Editing a minibinder against a RelE/ParE family toxin

The binder covered a surface formed by a strand near the target's N-terminus and the helices that follow it, where hydrophobic side chains lay among charged ones. The target was a RelE/ParE family toxin from a type II toxin-antitoxin system of Actinomycetes.

Target sequence: MTFRLVFTRSAHEEYDRAIDWYLAEAPHEVERFIATFDTTVEAIRERPLLPRFVYRELRNMKTEVFPYHLWYRVFEDVGLIEVVAVLHGAQDWSHLERR

Starting binder, 94 residues: MNREEIKKKLEEARSNADSNEEFAEYAKEFLSELLEEYDMPANLVPLGSGKVYFGHYRKDESGETLEYIAKKVGPPEEIIDYAADVVAEAIEER

A model of the two together, with the target as the first chain:
Amino acid sequence: MTFRLVFTRSAHEEYDRAIDWYLAEAPHEVERFIATFDTTVEAIRERPLLPRFVYRELRNMKTEVFPYHLWYRVFEDVGLIEVVAVLHGAQDWSHLERR
Amino acid sequence: MNREEIKKKLEEARSNADSNEEFAEYAKEFLSELLEEYDMPANLVPLGSGKVYFGHYRKDESGETLEYIAKKVGPPEEIIDYAADVVAEAIEER
């Protein structure tokens, strides 16, 4: 069964902000960041339950090379994955409390 | 707006641009205006090496979540052709 994967508005805005940061600070890395992010999304889609719960009902997968974590939950009954946050590894987990 | 009309507008955006940065800006402005009523936003990001990233999403009815429906990296001419195809198709399916 293939899970449908969506981003919350907050997670999408966080991804956009990460792209904007690389455009400003390391523009030559933007293409690789986007490609690596996409690879991480597909890895989550393929095996969404393999990463274990890390915070409440949320699971986590880190991008390769880049220090970004995709935080997500899985609604198995409807085949849905919801990415709720895209956070730099140094960011405080308080961003997850309202997700 | 059909595929041919969208492609022509994107070609105009490229013709008016002095750089990939300007192309991405003009194309994004056009697509944002076109797609606002359909809840299917698009983004264009200028990349190094003469490439542009194009991303196209669908919002749910509440606007709380987004799903990616199409994406491509390539030179402007490839992005124009691809974006015209997928945007026109997405509008028609809506």
């Amino acid at each position: 069964m293939t899970f449908r994967l969506v981003f919350t508005r907050s997670a999408h805005e966080e991804y956009d902000r990460a792209i904007d940061w690389y455009l400003a600070e390391a523009p030559h890395e933007v293409e690789r960041f986007i490609a690596t992010f996409d690879t991480t999304v597909e890895a989550i889609r393929e095996r969404p339950l393999l990463p274990r719960f890390v915070y409440r009902e949320l699971r986590n997968m880190k991008t390769e090379v880049f220090p970004y974590h995709l935080w997500y939950r899985v609604f198995e009954d409807v085949g849905l994955i919801e990415v709720v946050a895209v956070l730099h590894g140094a960011q405080d987990w308080s961003h997850l409390e309202r997700r | 707006m059909n595929r041919e009309e969208i492609k022509k507008k994107l070609e105009e955006a490229r013709s008016n641009a002095d750089s990939n940065e300007e192309f991405a800006e003009y194309a994004k402005e056009f697509l944002s205006e076109l797609l606002e009523e359909y809840d299917m936003p698009a983004n264009l990001v200028p990349l190094g090496s003469g490439k542009v990233y194009f991303g196209h999403y669908r919002k749910d009815e509440s606007g709380e979540t987004l799903e990616y429906i199409a994406k491509k990296v390539g030179p402007p001419e490839e992005i124009i052709d691809y974006a015209a195809d997928v945007v026109a198709e997405a509008i028609e399916e809506r």

All structures and outcomes here were computed predictions, and none was measured by experiment. The binder faced the target with three strands and their loops. Each trial edited the working design, meaning the best binder so far, and every edited residue belonged to the binder.

Trial 1 put serine in place of Gly48, a loop residue with no stable contact, and glutamine in place of Tyr68, which lay against target Phe7 and Tyr15 from the third strand. Predicted affinity rose sharply, and both edits were kept. Ser48 hydrogen-bonded to target His28 and the backbone of Pro27, while Gln68 only grazed target Asp38. Binder Tyr57 now reached target Phe7, although binder Lys51 lost its salt bridge to target Glu31. The serine hydroxyl may have anchored the loop, and removing a bulky ring may have let the sheet settle, but neither edit was tested alone.

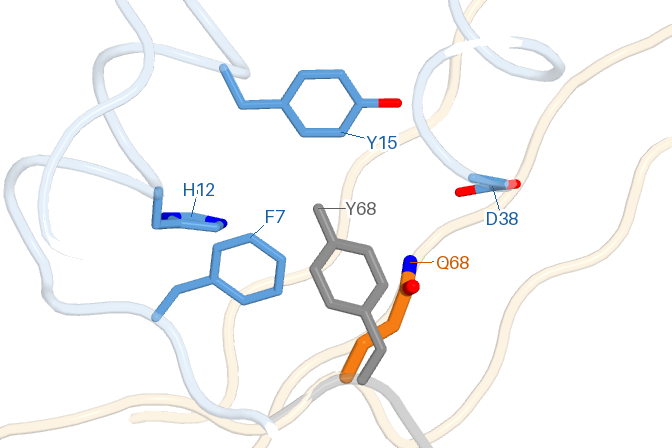
Glutamine in place of Tyr68, with the old side chain gray, the new one orange, and target Phe7, His12, Tyr15 and Asp38 blue. Here and below, any dashes link polar atoms that lie close in one sampled model; the text goes by what most predictions agree on, which may be fewer bonds.

Trial 2 tested serine in place of Tyr57 and tyrosine in place of Glu61. Tyr57, on the second strand, had rested on target Phe7 and His12, and Glu61, in a loop, had brushed target Arg4. Predicted affinity fell steeply. The variant could not be placed reliably, so lost aromatic packing was only a plausible cause.

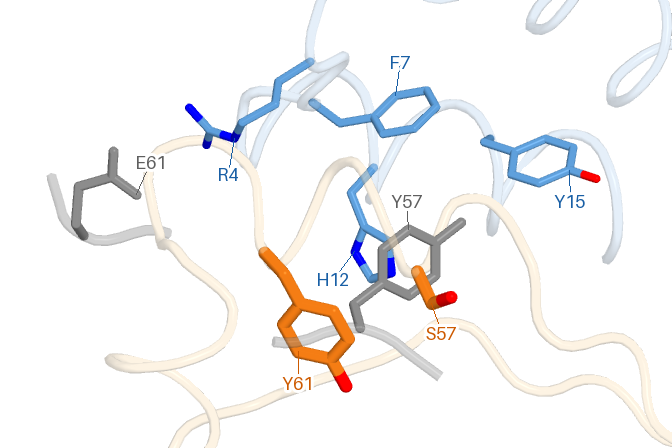
Serine in place of Tyr57 and tyrosine in place of Glu61, overlaid on the earlier pose with target Arg4, Phe7 and His12.

Trial 3 combined leucine in place of Tyr57, aspartate in place of Glu67, phenylalanine in place of Gln68 and serine in place of Lys71. Tyr57 had contacted target Phe7 and His12. On the third strand, Glu67 had skimmed the target's strand, Gln68 had grazed target Asp38, and Lys71 had formed a salt bridge with that aspartate. A large decrease in predicted affinity followed. Leu57 kept only target His12 and Ser71 made no lasting contact. These losses probably outweighed new contacts from Asp67 to the backbone of target Phe7 and from Phe68 to target Leu5 and Val6.

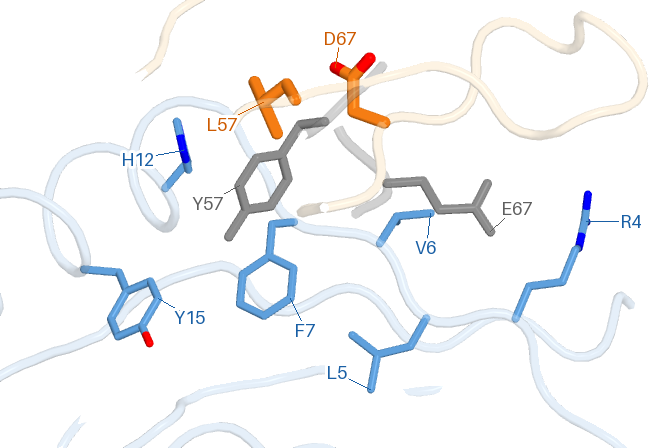
Leucine in place of Tyr57 and aspartate in place of Glu67, with target Arg4 through Phe7 and His12.

Trial 4 introduced alanine in place of Asp39, glycine in place of Ser48, glutamate in place of Tyr53 and aspartate in place of Glu64. On the target, Asp39 had paired with Arg9, Ser48 had held Pro27 and His28, Tyr53 had covered Ile34, and Glu64 had brushed Thr8 and Arg9. Predicted affinity fell greatly, and no dependable pose emerged. Giving up a salt bridge, hydrogen bonds and hydrophobic cover together was probably too costly.

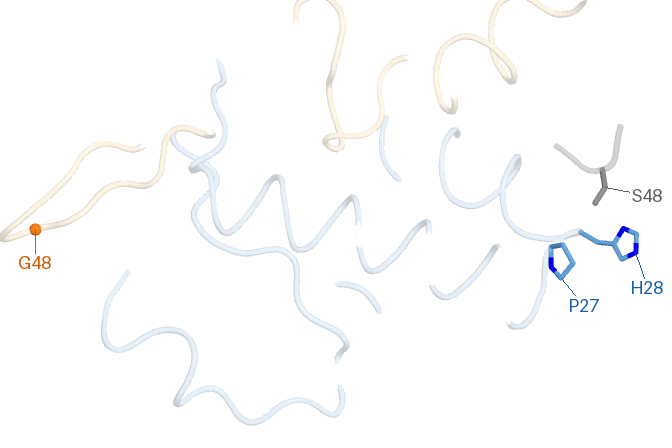
Glycine in place of Ser48, overlaid on the earlier pose with target Pro27 and His28.

Trial 5 used alanine in place of Gly55 and of Gly74, both in strands, with aspartate in place of Glu77 and isoleucine in place of Val87, both in the third helix. None had steadily touched the target. Predicted affinity increased, and all four edits entered the working design. The new residues also stayed off the target, though binder Glu67 gained contact with target Val6. Replacing flexible glycines may have steadied the sheet.

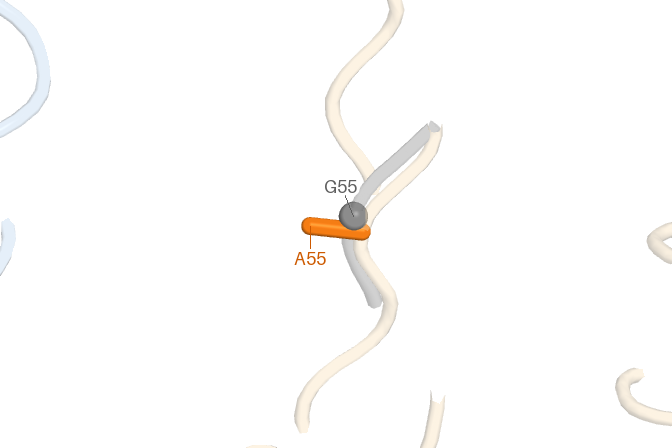
Alanine in place of Gly55, with no target residue near enough to draw.

Trial 6 placed tryptophan in place of Asp39 and of Lys59, tyrosine in place of Thr65 and leucine in place of Glu67. Asp39 had paired with target Arg9, while Lys59 had held a like charge near it. Thr65 had touched target Val6, Phe7, Thr8 and Glu82, and Glu67 had engaged target Arg4 and Val6. Predicted affinity stayed about level, and the edits were not kept. Trp59 lay against target Arg9 and Tyr65 hydrogen-bonded to target Glu82, perhaps offsetting the lost salt bridges to both arginines.

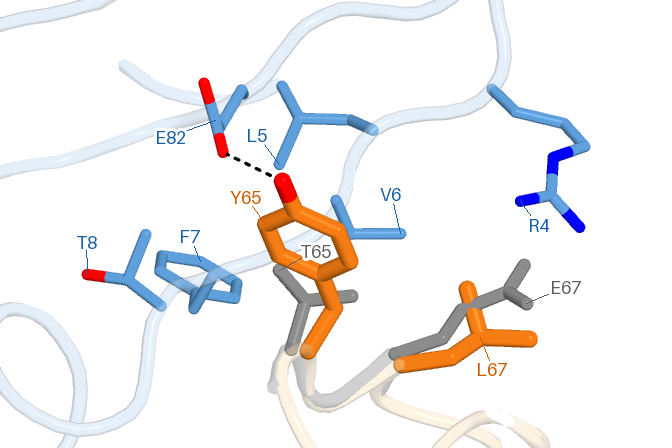
Tyrosine in place of Thr65 and leucine in place of Glu67, with target Arg4, Val6, Thr8 and Glu82.

Trial 7 brought arginine in place of Tyr53, serine in place of Asp60, isoleucine in place of Leu66 and lysine in place of Glu67. Tyr53 had covered target Ile34, and Leu66 had met target Phe7, Arg9 and His12. Asp60 had grazed target Arg4, the salt-bridge partner of Glu67. Predicted affinity decreased sharply. Arg53 gained a salt bridge to target Asp38, but Ile66 lost target Arg9 while keeping its backbone hydrogen bond to Phe7, and Lys67 could not pair with target Arg4. A poorer fit along the target's strand was one possible cause.

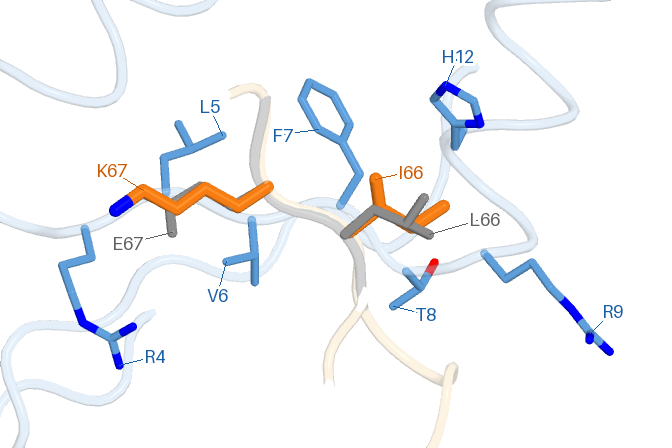
Isoleucine in place of Leu66 and lysine in place of Glu67, with target Arg4, Phe7, Arg9 and His12.

Trial 8 tested valine in place of His56, a second-strand residue without a stable target contact. Predicted affinity rose, and the edit was carried forward. Val56 made no steady contact either, and binder Thr65 lost target Phe7, Thr8 and Glu82, so the contacts did not explain the gain. Valine's preference for strands may have stabilized the sheet beside binder Tyr57.

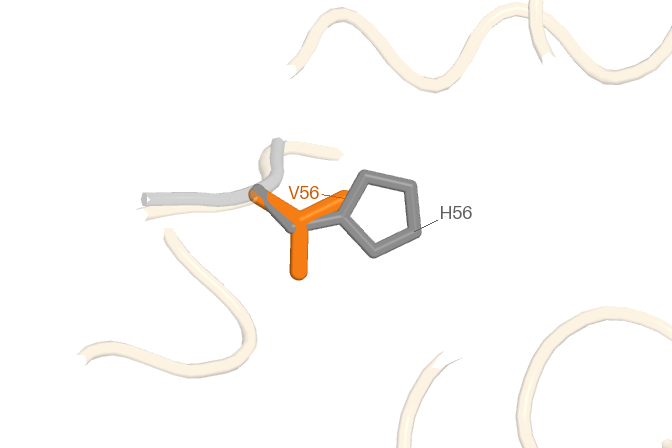
Valine in place of His56, with no target residue near enough to draw.

Trial 9 combined arginine in place of Ser49, threonine in place of Tyr57, tyrosine in place of Glu64 and phenylalanine in place of Thr65. On the target, Ser49 had hydrogen-bonded to Glu31 and the Glu64 backbone to Arg9, while Tyr57 had touched Phe7 and His12, and Thr65 had touched Val6. There was a large fall in predicted affinity. The binder shifted, Arg49 and Tyr64 found no steady partners, and Thr57 lost target Phe7. Wider contact by Phe65, reaching target Thr8 and Glu82, apparently could not compensate.

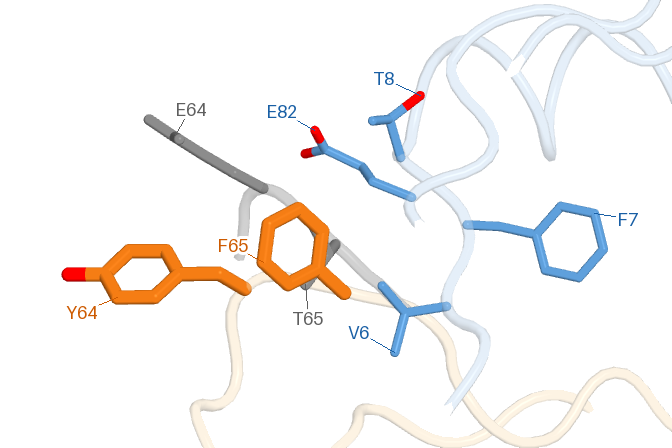
Phenylalanine in place of Thr65 and tyrosine in place of Glu64, with target Val6, Phe7, Thr8 and Glu82.

Trial 10 put valine in place of Pro46, aspartate in place of Ser49, lysine in place of Glu67 and isoleucine in place of Lys71. The old residues had, respectively, brushed target Leu23, hydrogen-bonded to target Glu31, and formed salt bridges with target Arg4 and Asp38. Predicted affinity decreased greatly, and the pose was uncertain. Charge mismatch was a likely contributor, since Asp49 and Lys67 would each have faced a like charge.

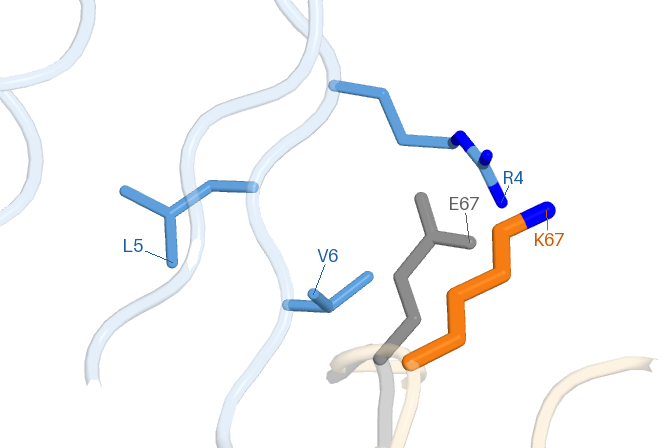
Lysine in place of Glu67, with target Arg4, Leu5 and Val6.

Trial 11 tried serine in place of Thr65, which had rested on target Val6. Predicted affinity was essentially unchanged, and threonine stayed. Ser65 kept that contact and hydrogen-bonded to target Glu82, while target Arg4 traded binder Glu67 for binder Asp60. Gains and losses seemed to cancel.

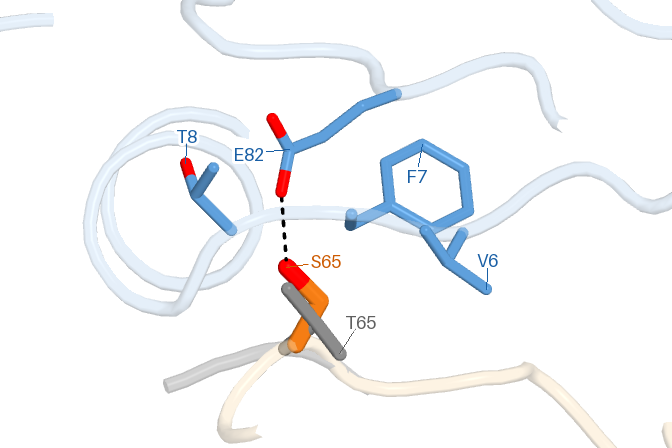
Serine in place of Thr65, with target Val6, Phe7, Thr8 and Glu82.

Trial 12 tested valine in place of Tyr57, the partner of target Phe7 and His12. Predicted affinity fell. Val57 still touched the histidine but no longer the phenylalanine, suggesting that it took the reach of an aromatic ring to span both.

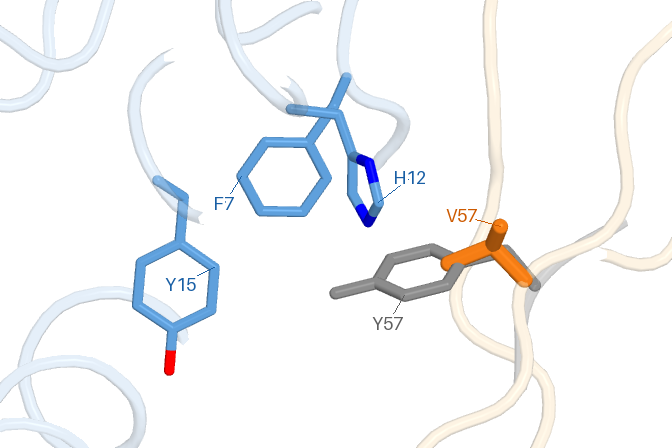
Valine in place of Tyr57, with target Phe7, His12 and Tyr15.

Trial 13 introduced methionine in place of Val45, valine in place of Pro46, lysine in place of Leu47 and valine in place of Glu64. Along the first strand, Val45 had covered target Ile19 and Leu23, Pro46 had grazed that leucine, and Leu47 had met target Val30 and Glu31. Glu64 had shared a backbone hydrogen bond with target Arg9. Predicted affinity fell steeply, with no trustworthy placement. A longer side chain and a new charge may have disrupted the fit on this largely hydrophobic patch.

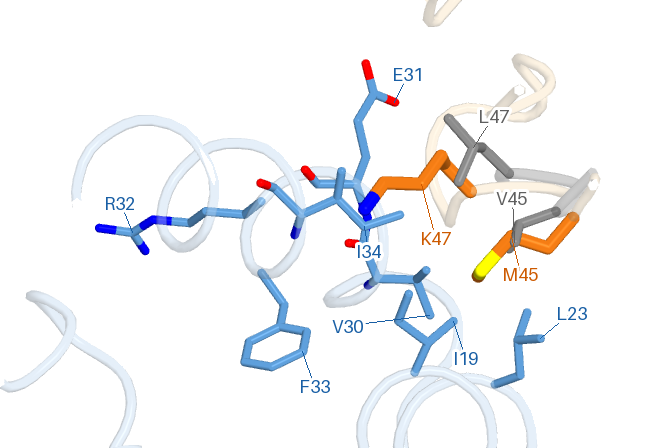
Lysine in place of Leu47 and methionine in place of Val45, overlaid on the earlier pose with target Ile19, Leu23, Val30 and Glu31.

Trial 14 paired valine in place of Leu47, which had touched target Val30 and Glu31, with arginine in place of Tyr57, which had spanned target Phe7 and His12. The decrease in predicted affinity was large, and the binder's position was unresolved. Shortening one side chain and charging the other probably weakened two separate patches.

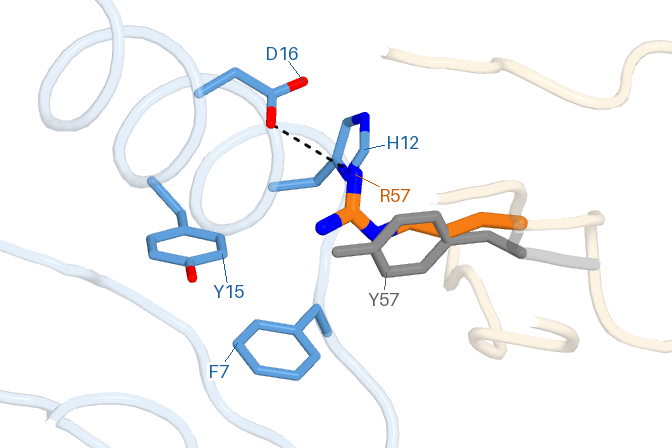
Arginine in place of Tyr57, with target Phe7, His12, Tyr15 and Asp16.

Trial 15 used leucine in place of Lys51, a second-strand residue only lightly touching target Glu31. Predicted affinity fell sharply. Leu51 made the same faint contact, so contacts offered no explanation. The lysine may have supplied longer-range attraction to the glutamate.

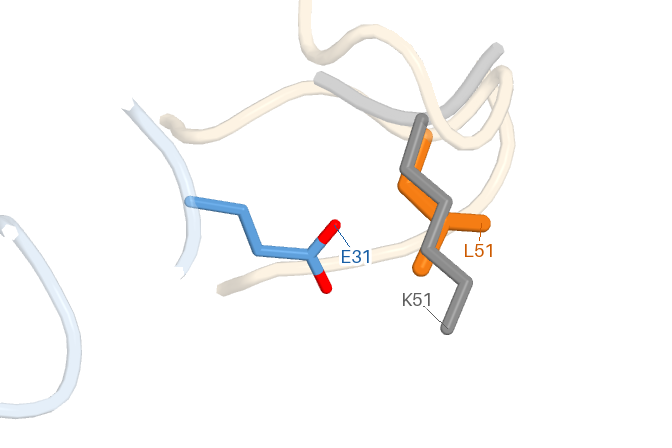
Leucine in place of Lys51, with target Glu31.

Trial 16 put glutamine in place of Glu67, which had formed a salt bridge with target Arg4 and touched target Val6. Predicted affinity held about steady, and the edit was not adopted. Gln67 lay against both residues, suggesting that the salt bridge was dispensable.

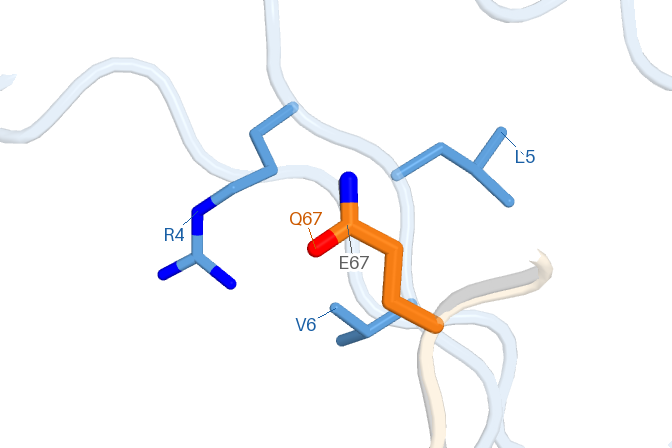
Glutamine in place of Glu67, with target Arg4, Leu5 and Val6.

Trial 17 combined valine in place of Tyr57, which had contacted target Phe7 and His12, with glutamate in place of Val73, which had grazed target Glu31 from the third strand. Predicted affinity decreased greatly. Val57 again lost target Phe7, and Glu73 sat close to target Glu31. The fall exceeded that from Val57 alone, pointing to repulsion between the glutamates as an added cost.

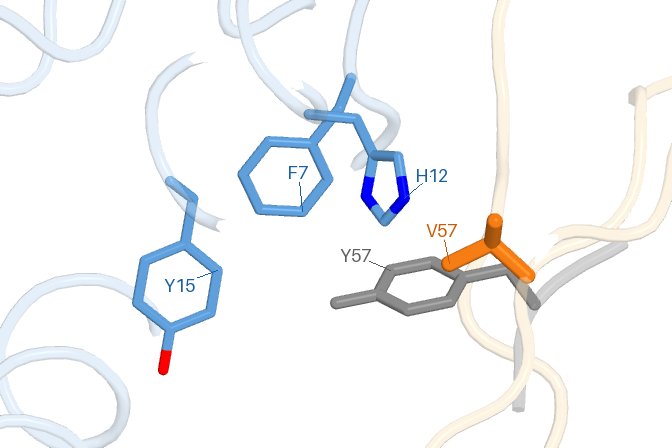
Valine in place of Tyr57 in this variant, with target Phe7, His12 and Tyr15.

The best design overall came from trial 8 and carried Ser48, Ala55, Val56, Gln68, Ala74, Asp77 and Ile87. Its predicted affinity was far above that of the starting binder, and its interface was modelled with confidence.

Final sequence: MNREEIKKKLEEARSNADSNEEFAEYAKEFLSELLEEYDMPANLVPLSSGKVYFAVYRKDESGETLEQIAKKVAPPDEIIDYAADVIAEAIEER

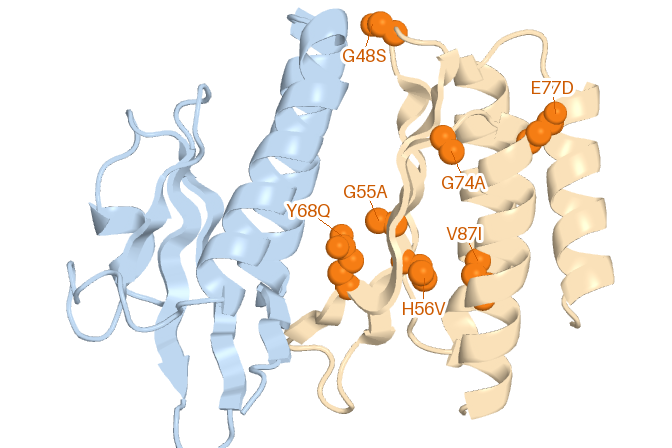
The final complex, with the target pale blue, the binder pale orange and side chains that differ from the start as orange spheres.

The predictions favored a binder with tyrosine at position 57, spanning target Phe7 and His12, and with the backbones of Glu64 and Leu66 hydrogen-bonded to target Arg9 and Phe7. Binder Val45, Leu47 and Tyr53 gave hydrophobic cover to target Ile19, Leu23, Val30 and Ile34. Small hydroxyl side chains at binder positions 48 and 49 suited target Pro27, His28 and Glu31, and lysines at 51 and 71 suited target Glu31 and Asp38. Single edits supported binder Tyr57, Lys51 and the strand-favoring Val56, while the other preferences rested on combined edits. Binder positions 65 and 67 tolerated several neutral side chains. The predictions argued against shrinking Tyr57, making position 51 hydrophobic or adding negative charge near target Glu31, and less certainly against charges on the hydrophobic patch or a lysine facing target Arg4.